# Mutating a minibinder against BUB1

Target, from the spindle checkpoint protein BUB1: MFEAHMQSYKGDDPLGEWESYMRWVEENFPENKEYVTTLLEHLMKEFLDKKRYHNDPRFINYCLKFAECNSDLHQFFEFLYNHGIGTQAAPLYVAWAGHLEGQGERQHASAVFRRGIQNQAEPRELLQQQYRWFDSETPPSDAYLERQRFAL

Starting binder, a 66-residue minibinder: MSELEELQEKLRSLEFLMFMVNRNKGKMSPEKYQKIMEAIKGGIEKVKRLIEVLEKELEEEERKKQ

In silico complex, binder last:
Amino acid sequence: MFEAHMQSYKGDDPLGEWESYMRWVEENFPENKEYVTTLLEHLMKEFLDKKRYHNDPRFINYCLKFAECNSDLHQFFEFLYNHGIGTQAAPLYVAWAGHLEGQGERQHASAVFRRGIQNQAEPRELLQQQYRWFDSETPPSDAYLERQRFAL
Amino acid sequence: MSELEELQEKLRSLEFLMFMVNRNKGKMSPEKYQKIMEAIKGGIEKVKRLIEVLEKELEEEERKKQ
Repeated sequence: MFEAHMQSYKGDDPLGEWESYMRWVEENFPENKEYVTTLLEHLMKEFLDKKRYHNDPRFINYCLKFAECNSDLHQFFEFLYNHGIGTQAAPLYVAWAGHLEGQGERQHASAVFRRGIQNQAEPRELLQQQYRWFDSETPPSDAYLERQRFAL
Repeated sequence: MSELEELQEKLRSLEFLMFMVNRNKGKMSPEKYQKIMEAIKGGIEKVKRLIEVLEKELEEEERKKQ
């Protein structure tokens, strides 16, 4: 039903239509995780070749949600990066480095942060603050408290 | 769309297909999974070689203009 709607959709923001539907599904069917994951697959298939969305924060958020459903997280992050998807979005690098840090791969996580800074990923302040926190024993106090409270 | 862009789109599509197949691994027999993955990996290798050949040809053409 929704997919048929998207086939006939003629507006200027198809991702906005997907976002509205995804929110509605998550609000009304929060326990049907398999259906949400299937929708994420379809969303990603629709936007893989729509370059104007490749650094749209909404699309990157959905890519990161799909990543949580995968066992090959590092390979998936490399797939996104190698195809220019999310390369100007700070959340890509934060999630990627966070995964590597959780695997004990500190040097690789550091390299991922540096890639994001070099690519001037936005928001730049978020990425720089996360990298300083990662690189030091004493992160900025406000950022440290937020990370502890909400867990990455 | 250029030939290089078309090959890059095909590569991207095949690579994403691998992630979808892996996510659905438990819904198929090991023999079916292995056969599908072997076919996709073969397609990826072929497309990568075509991209590599095309990139070398474009580099050689550019070098000859200098």

The binder's first helix lies across a largely helical site. At its center are the target's nonpolar M44, L48, F66, F76 and F79, bordered by the acidic E34, E41 and D49, along with K45 and H83. All structures and binding effects here are predicted, and no binder was made or tested.

Mutations always refer to the binder. Each design is compared with the baseline, the best design so far, which is initially the starting binder.

## Design 1

Problem. Is predicted binding preserved, improved, or reduced following E9L?

Solution. Greatly reduced. The binder's E9 rests against the target's D49 despite their like charges. Leucine removes that repulsion, but the variant has no reliable modelled placement. A nonpolar side chain may be a poor neighbor for aspartate. The baseline stays.

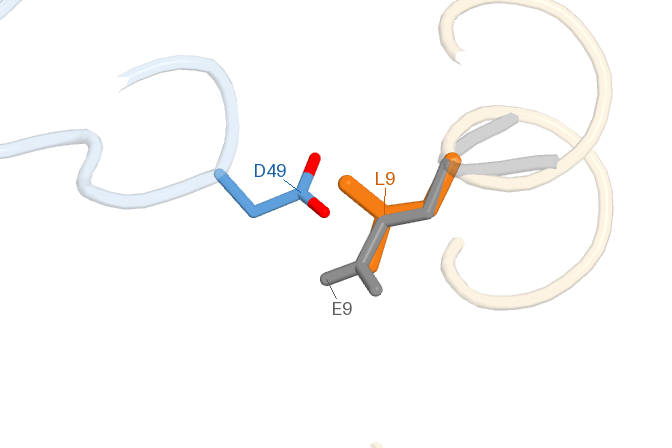
E9L near target D49, laid onto the baseline pose, with the old side chain gray, the new one orange and target residues blue. Throughout, dashed lines are the polar contacts of just the one model drawn; the text goes by what most predictions agree on, which may be fewer bonds.

## Design 2

Problem. State how E15K and M20L together alter the predicted interaction.

Solution. It is sharply diminished. In the baseline, E15 lies against target F79 and hydrogen-bonds to H83, while M20 contacts target E41 and K45. The variant cannot be positioned with confidence, so the charge reversal and the branched side chain cannot be judged separately. Neither is kept.

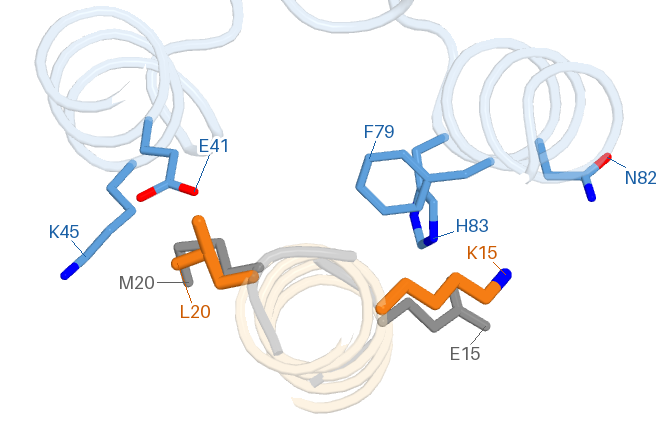
E15K and M20L on the baseline pose, with target E41, K45, F79 and H83.

## Design 3

Problem. How would F19R change the binder's modelled engagement with the target?

Solution. It weakens engagement severely. The binder's F19 sits against target Q75, F76 and F79, and with arginine no dependable bound arrangement emerges. Trading a ring for a charge probably costs close packing and water solvation in this aromatic patch. F19 stays.

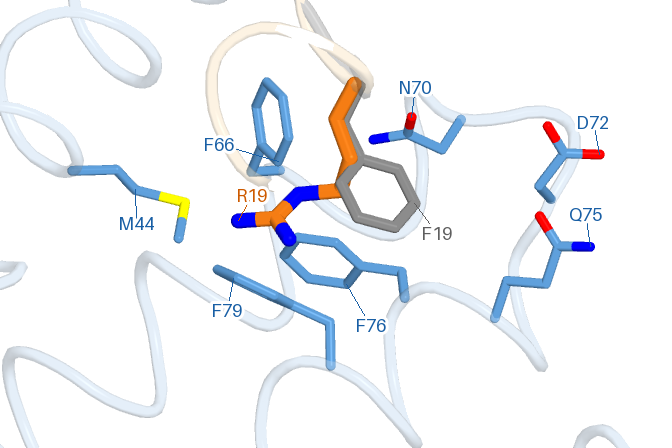
F19R on the baseline pose, near target Q75, F76 and F79.

## Design 4

Problem. Is predicted binding preserved, improved, or reduced following E9W and E15D?

Solution. Greatly reduced, and the binder's position becomes uncertain. Tryptophan puts a bulky ring beside target D49. Aspartate keeps the charge of E15 but is shorter, and might not reach target H83. Either mutation could be responsible, and both are dropped.

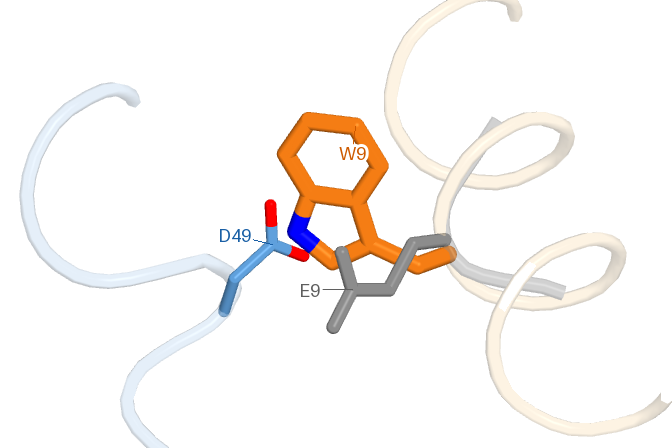
E9W beside target D49, laid onto the baseline pose.

## Design 5

Problem. State how F16Y alters the predicted interaction.

Solution. It is sharply diminished. The binder's F16 nestles among target M44, K45, L48, F66 and F79. Tyrosine adds only a hydroxyl, yet the complex is no longer modelled convincingly. The pocket seems to lack room or a hydrogen-bonding partner for that group. The baseline stands.

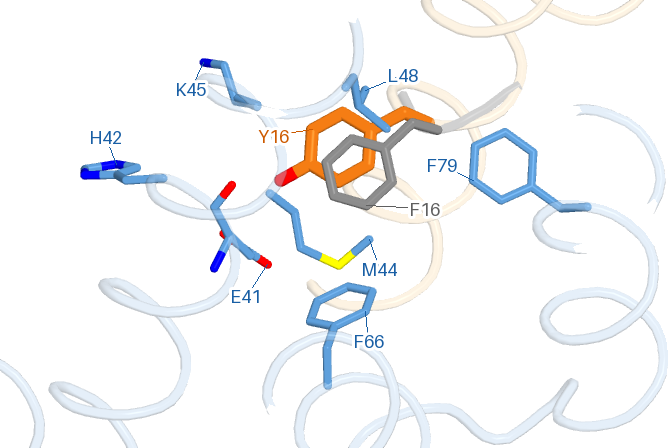
F16Y on the baseline pose, among target M44, K45, L48, F66 and F79.

## Design 6

Problem. How would N24H change modelled engagement?

Solution. It strengthens engagement. Both asparagine and histidine only graze target E41, so the contacts do not explain the gain. Histidine can donate a hydrogen bond, which makes it a plausible neighbor for glutamate. N24H joins the baseline.

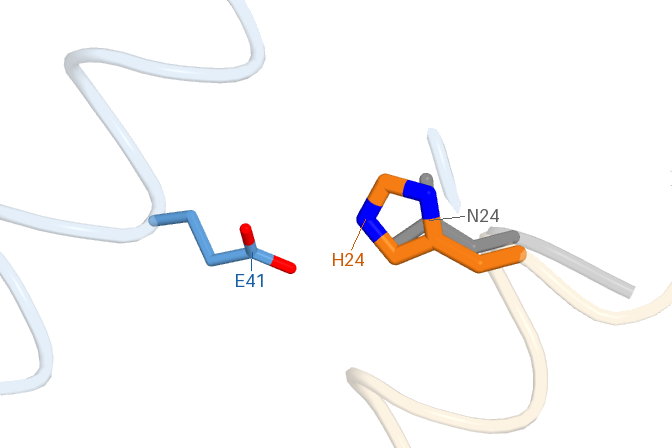
N24H beside target E41.

## Design 7

Problem. With H24 in place, is predicted binding preserved, improved, or reduced following F16Y?

Solution. Greatly reduced. Once again, adding a hydroxyl to the ring that sits among target M44, L48, F66 and F79 leaves no trustworthy placement. The same result in a second background suggests that the difficulty lies in the pocket itself. F16 stays.

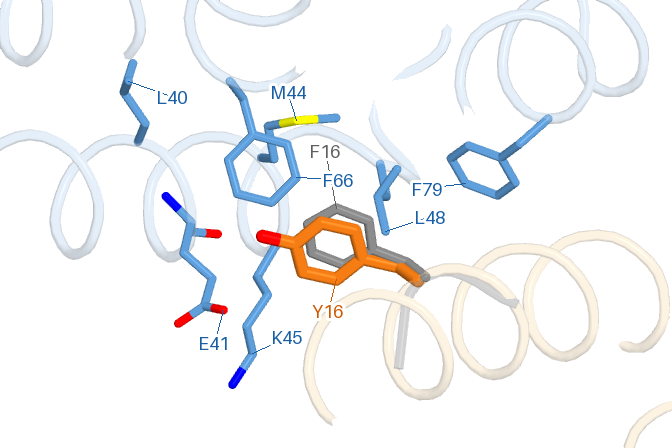
F16Y laid onto the H24 baseline's pose, with target M44, K45, L48, F66 and F79.

## Design 8

Problem. State how E9H and F16W together alter the predicted interaction.

Solution. It is sharply diminished. The binder's H9 replaces a like-charge pairing with a hydrogen bond to target D49, and W16 keeps the contacts of F16 except target K45.

Their neighbors shift, however. Binder F19 leaves target F79 for F66 and N70. Binder M20 loses K45, and binder R23 gives up T37 while hydrogen-bonding to N70. The larger ring may be displacing the helix, though the pair does not isolate that effect. Neither mutation is kept.

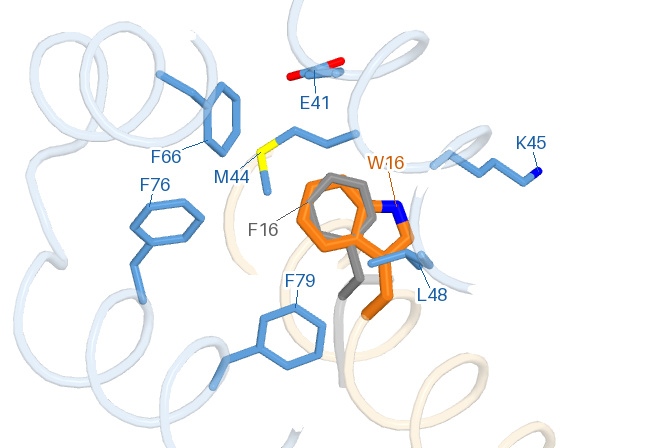
F16W among target M44, K45, L48, F66 and F79.

## Design 9

Problem. How would S13H change modelled engagement?

Solution. It strengthens engagement. The binder's small S13 makes no lasting contact, whereas histidine reaches target L48 and D49 and hydrogen-bonds to D49. The gain probably comes from filling unused space with a side chain that suits both a nonpolar and an acidic neighbor. The baseline now carries H13 and H24.

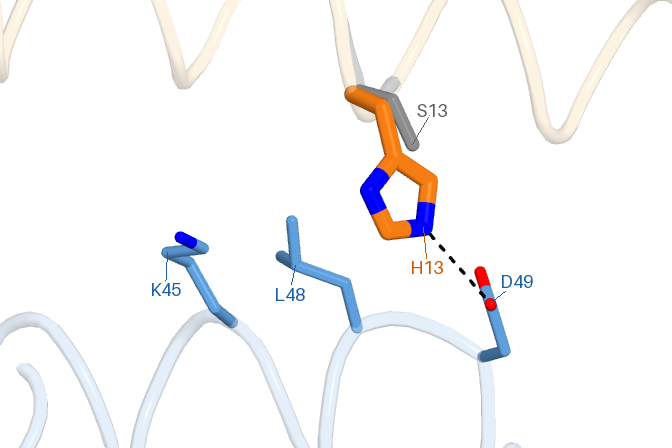
S13H with target K45, L48 and D49.

## Design 10

Problem. Is predicted binding preserved, improved, or reduced following E15Q and K27Q?

Solution. Greatly reduced. The binder's Q15 retains the contact with target F79 and the hydrogen bond to H83. In the binder's loop, Q27 loses the salt bridge that K27 makes with target E34. Binder R12 also gains contact with target L48, and M20 loses K45. The missing salt bridge is a likely cost, but removing the charge at position 15 may matter too. The baseline holds.

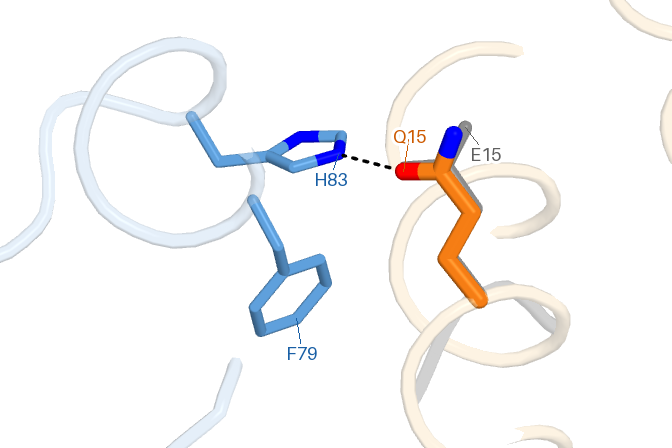
E15Q with target F79 and H83.

## Design 11

Problem. State how H24L alters the predicted interaction.

Solution. It is sharply diminished. In the current baseline, the binder's H24 hydrogen-bonds to target E41. Leucine cannot do so and makes no stable contact, while binder L11 also loses target H83. Together with design 6, this suggests that position 24 needs a polar side chain able to reach the glutamate. H24 stays.

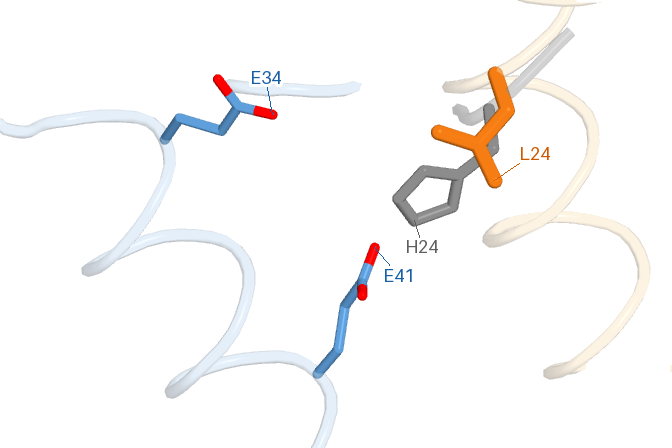
H24L near target E34 and E41.

## Design 12

Problem. How would N22T and R23E change modelled engagement?

Solution. They weaken it severely. The binder's R23 forms salt bridges with target E34 and E41 and lies against T37 and F66. Glutamate loses all of these, instead meeting target N70 and hydrogen-bonding to the backbone of S71. At position 22, threonine loses only a faint touch on target D72. Putting a negative charge near acidic residues is the likelier cause, although it is not examined alone. Both mutations are dropped.

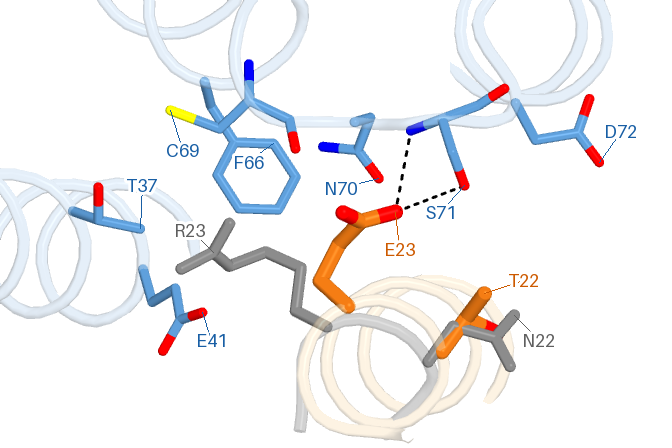
R23E and N22T with target T37, E41, F66, N70, S71 and D72.

## Design 13

Problem. Is predicted binding preserved, improved, or reduced following E9R and E15R?

Solution. Greatly reduced. The local contacts look favorable: binder R9 forms a salt bridge with target D49, and R15 still meets F79 and hydrogen-bonds to H83. Elsewhere, binder L11 loses target H83 and M20 loses K45. These changes do not clearly account for so large a drop, and a new salt bridge evidently guarantees nothing overall. The baseline is unchanged.

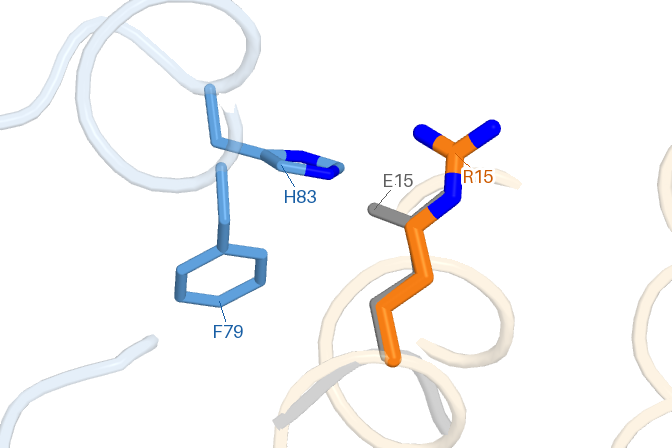
E15R with target F79 and H83.

## Design 14

Problem. State how E9Q alters the predicted interaction.

Solution. It leaves the interaction essentially unaltered. Glutamine stays against target D49 and swaps the like-charge pairing for a hydrogen bond, so that repulsion appears to cost little. Set beside E9L, the result suggests that polarity matters more here than negative charge. The baseline keeps E9.

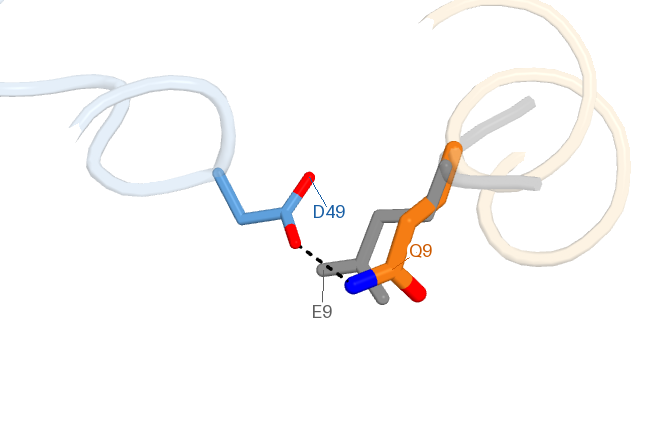
E9Q beside target D49.

## Design 15

Problem. How would R12V and M20V change modelled engagement?

Solution. They strengthen it. The binder's R12 has a salt bridge to target D49, a hydrogen bond to the backbone of L48 and contact with H83. Valine gives up the polar bonds and fits against L48, F79 and H83. Binder V20 keeps target E41 but loses K45, while binder H13 shifts from L48 to K45.

Compact nonpolar packing at position 12 may outweigh the lost bonds, especially with H13 still bonded to target D49, but neither valine can be credited alone. Both enter the baseline.

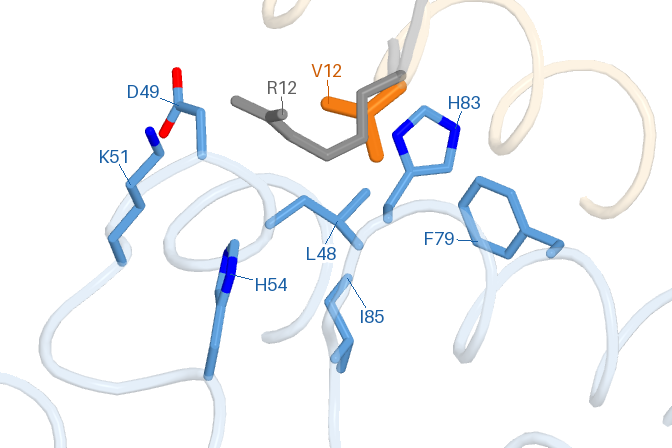
R12V with target L48, D49, F79 and H83.

## Design 16

Problem. Is predicted binding preserved, improved, or reduced following L54A?

Solution. Essentially preserved. Position 54 lies in the binder's second helix, and neither leucine nor alanine makes sustained contact with the target, which probably explains the indifference. The baseline keeps L54.

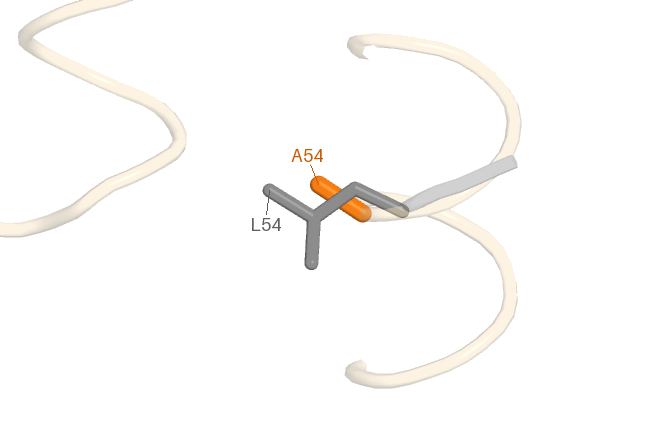
L54A, with no target residue close enough to be drawn.

## Design 17

Problem. State how F16L alters the predicted interaction.

Solution. It is diminished. Leucine retains contact with target M44, K45, L48 and F66 but no longer reaches F79. Binder F19 picks up target F66 and R23 picks up C69, without making up the loss. Leucine suits a nonpolar pocket but seems to fill this one less well than phenylalanine. F16 stays.

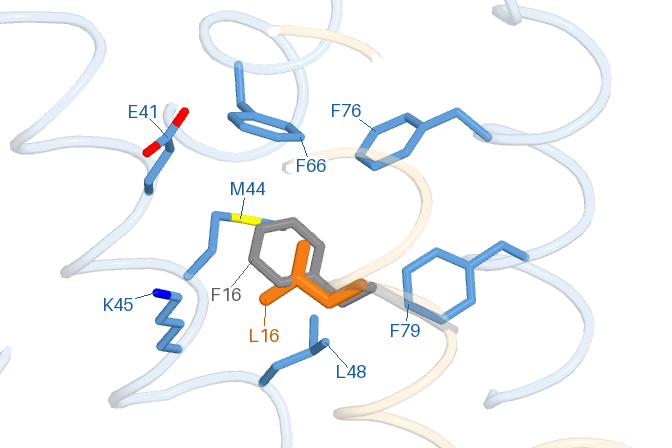
F16L among target M44, K45, L48, F66 and F79.

## What BUB1 wants from a binder

The best binder is design 15, carrying R12V, S13H, M20V and N24H. Its interface is modelled with confidence, and its predicted binding is far better than that of the starting binder.

Final sequence: MSELEELQEKLVHLEFLMFVVNRHKGKMSPEKYQKIMEAIKGGIEKVKRLIEVLEKELEEEERKKQ

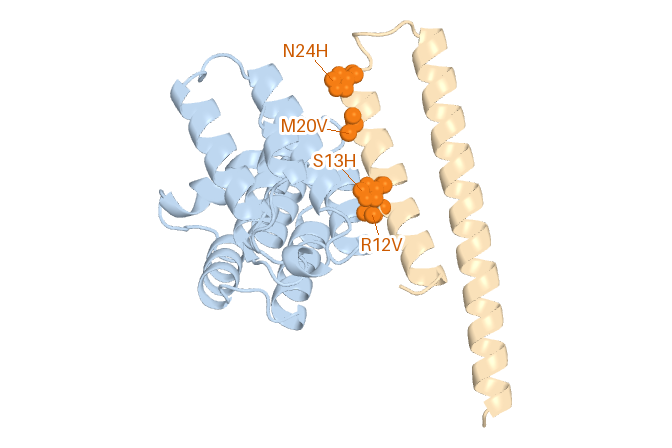
The final complex, with the target pale blue, the binder pale orange and side chains that differ from the start as orange spheres.

At the center, the predictions favor phenylalanine at binder positions 16 and 19, against the target's nonpolar patch around F79. Position 16 is particular about fit, as tyrosine, leucine and a design containing tryptophan all fare worse. Valines at 12 and 20 are favored as a pair, with V12 extending the packing to target L48, F79 and H83.

Around the rim, the predictions favor partners for the target's acids: H13 for D49, R23 and H24 for E41, and K27 for E34. The evidence is direct for the histidines but rests on double mutations for R23 and K27. Binder E15, beside target F79 and H83, is best left alone, since every design that changes it fares much worse, though always alongside another mutation. Position 9 accepts glutamate or glutamine.

The predictions argue against a hydroxyl on the ring at 16, arginine at 19, leucine at 9 or 24 and, less directly, an acid at 23.